# Fitting a helical minibinder to a DUF309 protein

A glutamate sits in unusual company on this bacterial DUF309 domain-containing protein, carrying its negative charge right beside a nonpolar patch of isoleucine, alanine and leucine. A 67-residue minibinder lays one helix across that patch and the other along the neighbouring surface.

The target sequence is: MRHEDLQRGIAFFNHGEFLKCHDYFEELIPLVSGQDAEFLHGLIELAAACYHLKQGNVFGARYLLTSAIDLFTPCRPSYQGFDIEGLLAQIERCRLLTDGLEDDEDIGFDESHLPQIHRK

The starting binder is: SLEEILEAIEEKKREIKRATQRIRELLREVADPDISRASRRATNEEIAQLYRRKRQLWREVHAAERQ

Every effect on binding described here comes from a calculation on computed structures, not from an experiment.

The glutamate is the target's E45, and it pairs with R55 on the binder's second helix. Nearby, binder Y51 covers the patch, formed by target I44, A48 and L64. The first helix meets target D23, Y51, H52 and Q55. Both chains start with an E45, an A48 and a Y51, so ownership matters. Replacements are always in the binder, and each trial starts from the best design so far.

## The nonpolar patch and the first helix

Trial 1 is T20S+Y51F. Applied to the starting binder, the pair is predicted to benefit binding. On the first helix, T20 only grazes target E26, whereas serine forms a hydrogen bond with it. On the second, removing the tyrosine hydroxyl costs a hydrogen bond to target H22, but the ring stays against target I44, E45, A48 and L64.

Phenylalanine may suit these largely nonpolar surroundings, or the serine's new bond may be what helps; the trial cannot separate them. Both replacements are carried forward.

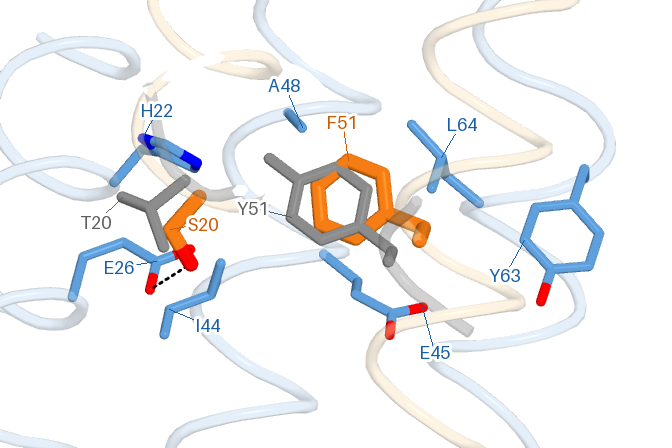
Y51F and T20S with target residues including H22, E26, I44, E45 and L64, showing old side chains in gray, new ones in orange and the target's in blue. Only one of the repeated predictions is pictured each time, with dashes for its possible hydrogen bonds; the text goes by what most predictions agree on, which may be fewer bonds.

Trial 2 is R24F+V30T, both on the first helix. According to the prediction, this variant binds far worse than the best design so far. Phenylalanine still touches target D23 but cannot reproduce the arginine's salt bridge. Threonine settles against target H52, which the valine only brushes. Leaving an aspartate without its positive partner is the likelier problem, although two things change at once. Neither replacement is kept.

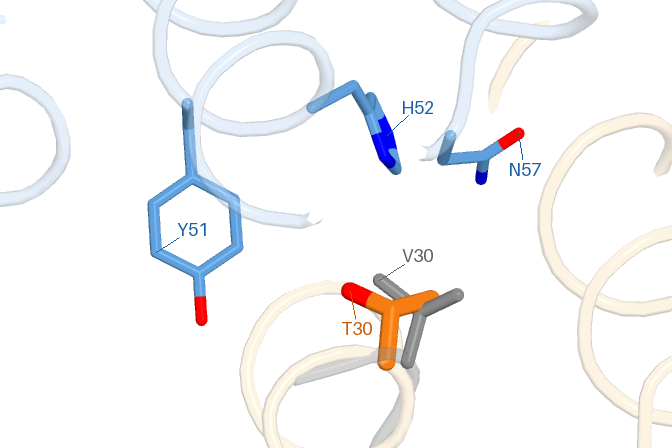
V30T beside target Y51, H52 and N57.

Trial 3 is S20I. By the model's reckoning, this variant is a stronger binder than the best design so far. Isoleucine gives up the hydrogen bond to target E26 and rests against that residue instead. Other contacts appear too: binder K54 leans on E26, F51 on target H22 and R55 on target H41, while F51 loses touch with target I44.

A glutamate has a short hydrocarbon stem beneath its charge, and a larger nonpolar neighbour may make good use of it. I20 is carried forward.

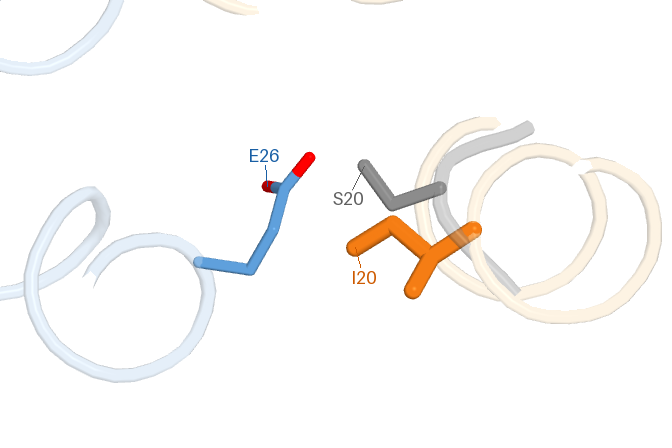
S20I next to target E26.

Trial 4 is A31L+A48E, one replacement on each helix. What it produces, in the prediction, is much weaker binding. Leucine meets target Y51 and Q55 and glutamate meets target Y63, just as the alanines do, so the contacts do not explain the drop. Crowding is one possibility, and the cost of holding a charge against an aromatic ring is another. Both alanines stay.

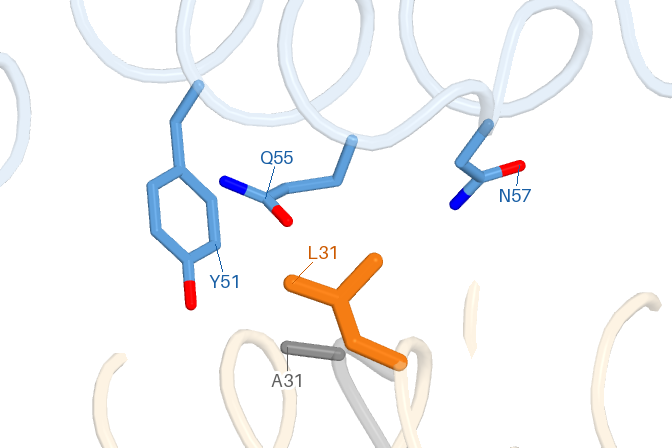
A31L with target Y51, Q55 and N57.

## The acidic partners D23 and E45

Trial 5 is R24Y. Applied to this binder, it is predicted to be highly detrimental to binding. Tyrosine lies against target D23 and even forms a hydrogen bond with it, but the salt bridge is gone. Here the replacement stands alone, so the loss belongs to position 24. Together with the phenylalanine variant, it suggests that D23 is better served by a positive charge than by a neutral ring, even one with a hydroxyl. R24 stays.

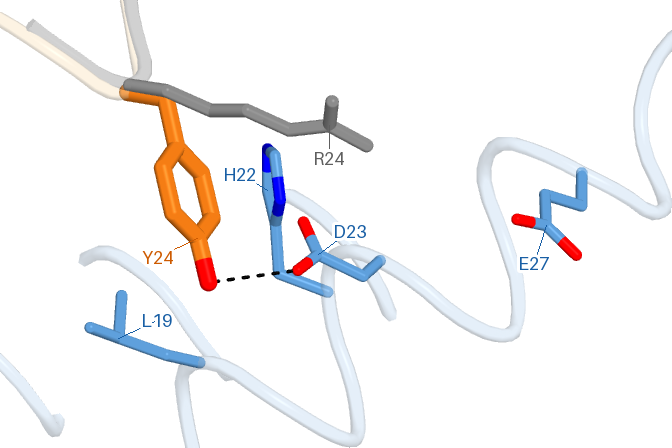
R24Y among target L19, H22, D23 and E27.

Trial 6 is R55A. According to the prediction, the variant binds worse than the best design so far. The arginine forms a salt bridge with target E45, donates a hydrogen bond to target S67 and lies along target H41 and L71. Alanine keeps no lasting contact, and the nearby salt bridge from binder R59 to target E38 also disappears. This spot seems to use both the length of arginine and its charged tip, and R55 is retained.

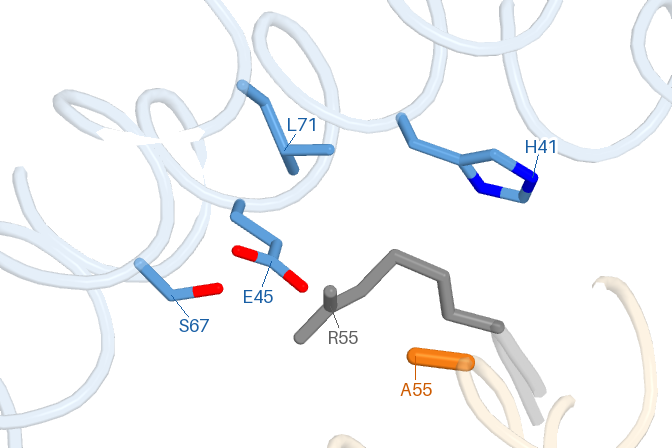
R55A facing target H41, E45, S67 and L71.

## Along the second helix

Trial 7 is R55T+W58L. By the model's reckoning, this variant is a far weaker binder than the best design so far. It cannot be placed reliably on the target, so there are no new contacts to interpret. We can only say what is taken away: the arginine that reaches target E45 and S67, and the broad tryptophan ring that covers target I29, P30 and H41. Shorter side chains plausibly fail to span this surface, but the share due to W58L is unknown. The pair is dropped.

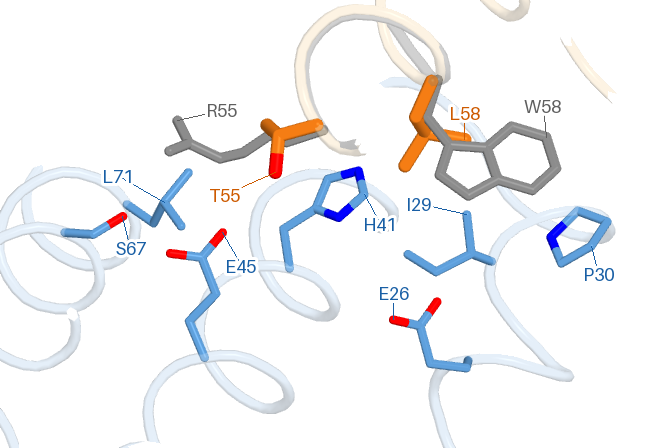
R55T+W58L laid onto the earlier design's pose, with target residues including I29, P30, H41, E45 and S67.

Trial 8 is A48P+H62K. What this pair produces is tighter predicted binding. Proline keeps the alanine's contact with target Y63 and also reaches target L64, while binder F51 regains target I44. Near the end of the helix, lysine preserves the histidine's hydrogen bond to the backbone of target V32, adds another to the backbone of target I29 and touches target S33.

Proline is usually risky within a helix because it lacks a backbone amide hydrogen, yet its compact ring may fit this nonpolar spot. A flexible lysine, meanwhile, is well suited to finding backbone carbonyls. Either could account for the gain, and both are carried forward.

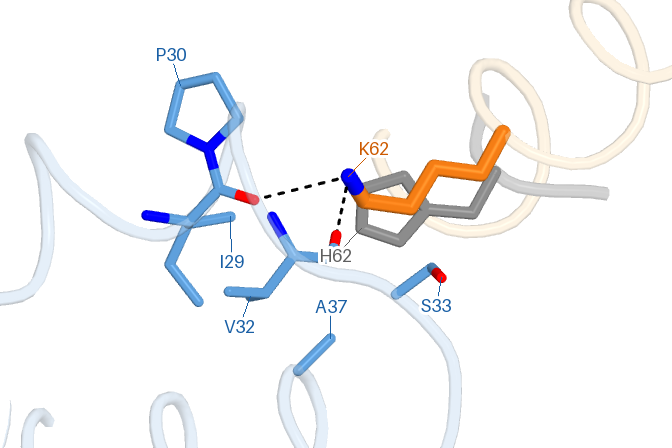
H62K near target I29, P30, V32, S33 and A37.

## The surfaces around E26 and H52, and the binder's loop

Trial 9 is E11R+I20S. Applied to this binder, the pair is predicted to be roughly neutral for binding. Position 11, on the first helix, makes no sustained contact with the target with either charge. Serine at 20 only skims target E26, and binder R24 and K54 sit less snugly against target D23 and E26. These losses seem to matter little here, but with no gain the design stays as it is.

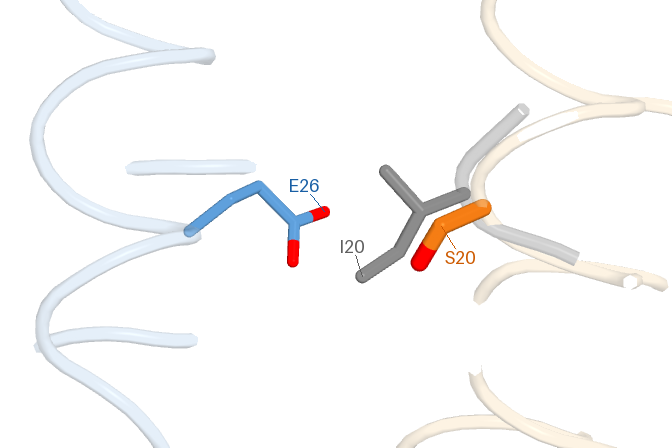
I20S alongside target E26.

Trial 10 is R28E+V30T. According to the prediction, this variant binds much like the best design so far. Position 28 hardly reaches target Y51 as either arginine or glutamate, which may be why reversing its charge is tolerated. T30 makes firmer contact with target H52, while the backbone of binder L27 loses its hydrogen bond to target Y51. Gains and losses may cancel, and neither replacement is adopted.

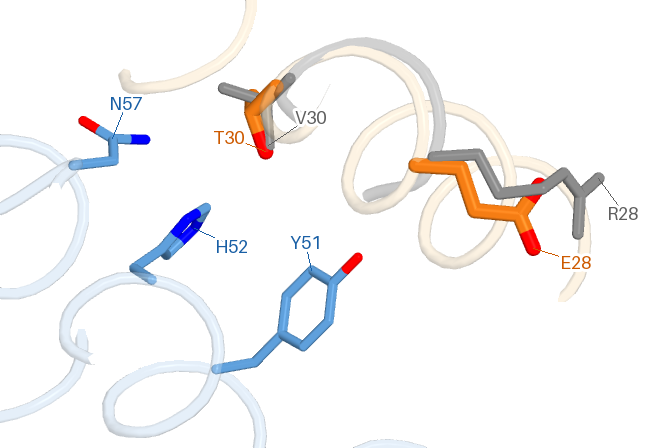
V30T and R28E with target Y51, H52 and N57.

Trial 11 is V30T+E45I. By the model's reckoning, the variant is about as good a binder as the best design so far. The same exchange appears, with target H52 gained and the hydrogen bond to target Y51 lost. On the second helix, the binder's own E45 has no persistent partner on the target, and isoleucine there only brushes target D103, probably too lightly to bury much surface. The pair is set aside.

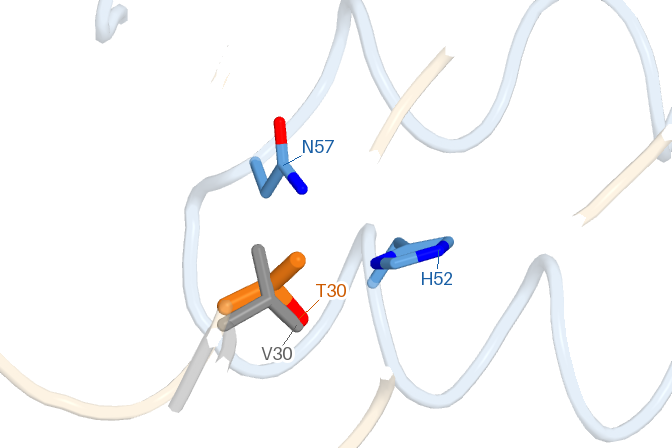
V30T next to target H52 and N57.

Trial 12 is I35T, in the loop joining the binder's helices. What it produces, as modelled, is weaker binding. Neither side chain holds a contact with the target. Elsewhere, binder R40 loses its hydrogen bond to the backbone of target D103, and binder A31 gains contact with target Y51. The isoleucine might help set the shape of the loop, but the contacts offer no direct explanation. I35 stays.

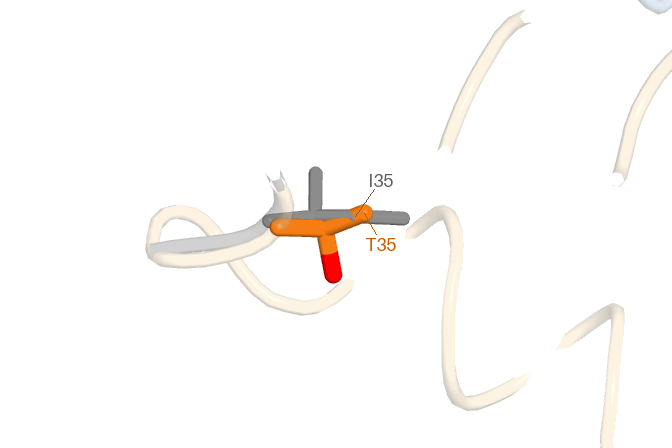
I35T, with no target residue close enough to be drawn.

Trial 13 is E7R+V30T. Applied to this binder, it is predicted to leave binding about the same. Position 7, early in the first helix, has no stable contact before or after. T30 again meets target H52, and the bond between binder L27 and target Y51 again goes. Neither replacement is kept. Since V30T is tolerated alongside several different replacements, R24F looks all the more likely to explain trial 2.

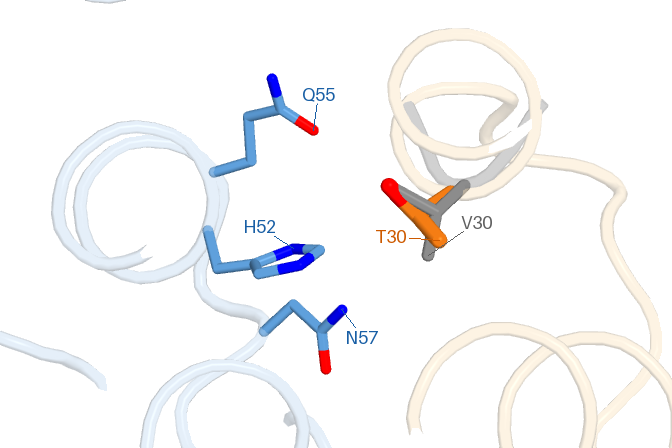
V30T with target H52, Q55 and N57.

Trial 14 is I20S alone. According to the prediction, this variant binds about as well as the best design so far. Serine makes only glancing contact with target E26, and binder K54 no longer rests against that residue. The opposite replacement improves predicted binding in trial 3, before P48 and K62 are present, so the advantage of isoleucine may depend on the rest of the interface. I20 remains.

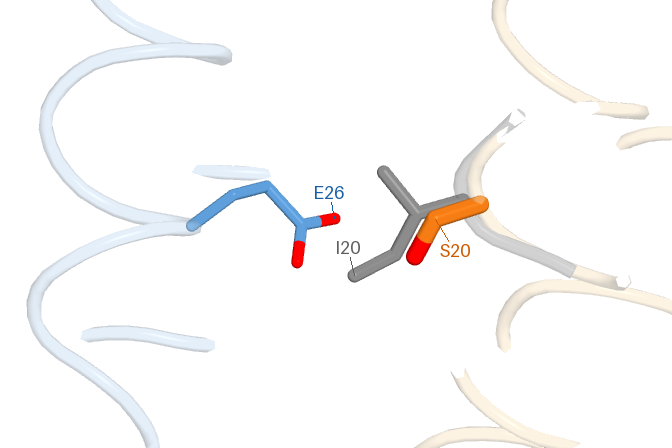
I20S and target E26.

## The nonpolar patch and the edge at Q55

Trial 15 is F51V+R59M. By the model's reckoning, this variant is a much weaker binder than the best design so far, and no trustworthy arrangement of the complex emerges. Before the change, F51 lies against target H22, I44, E45, A48 and L64, and R59 forms a salt bridge with target E38. Valine is probably too short to fill the ring's place, and methionine has no charge to offer. Either loss could be responsible, and both replacements are discarded.

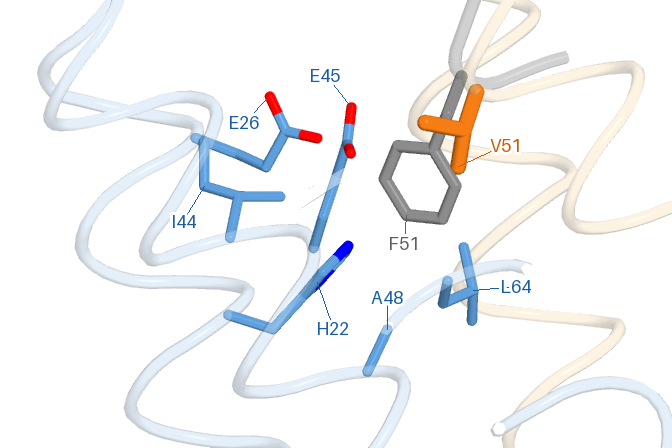
F51V among target H22, E26, I44, E45, A48 and L64.

Trial 16 is A31V. What it produces is essentially unaltered predicted binding. Near the end of the first helix, valine presses against target Y51 and Q55, which alanine only just reaches. Binder R41 gains contact with target D103 as R40 loses its hydrogen bond there. Position 31 apparently has room for a little more bulk without profiting from it, so A31 stays.

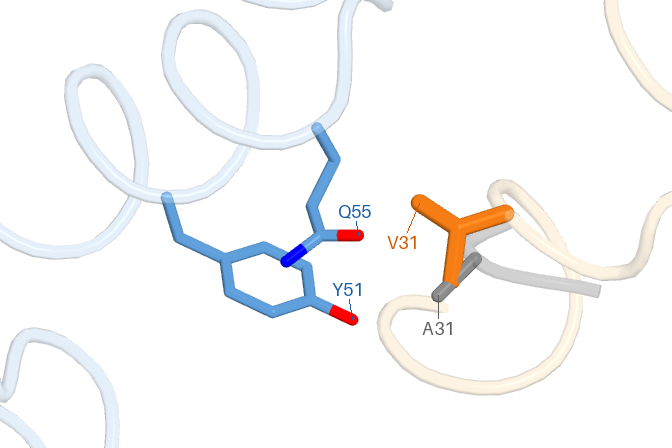
A31V beside target Y51 and Q55.

## The whole interface

The best design overall comes from trial 8. It differs from the start by T20I+A48P+Y51F+H62K, is predicted to bind far better, and has a confidently modelled interface.

Its sequence is: SLEEILEAIEEKKREIKRAIQRIRELLREVADPDISRASRRATNEEIPQLFRRKRQLWREVKAAERQ

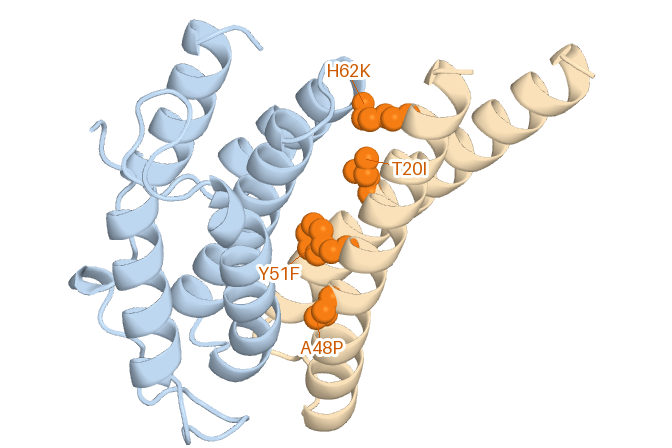
The final complex, with the target in pale blue, the binder in pale orange and side chains that differ from the start as orange spheres.

The predictions favor a binder with an aromatic ring on the nonpolar patch and positive charges facing the acids around it. Binder F51 covers target I44, A48 and L64, and W58 covers target I29, P30 and H41, although neither is ever replaced alone. The clearest evidence supports arginine at 24 for target D23 and at 55 for target E45. Binder R37, R41, K54 and R59 extend the pattern, pairing with target D104, D103, E26 and E38 respectively.

The predictions also favor compact, nonpolar proline at binder position 48 together with lysine at 62, and isoleucine in the loop at 35. Isoleucine at 20 matches or beats serine, while the replacements tried at 7, 11, 28, 30 and 45 bring no evident gain. What they advise against is putting a neutral ring at 24, cutting 55 down to alanine, and introducing leucine at 31 together with glutamate at 48. Among the heaviest predicted penalties is shrinking either ring, at 51 or 58, while also giving up a nearby salt bridge.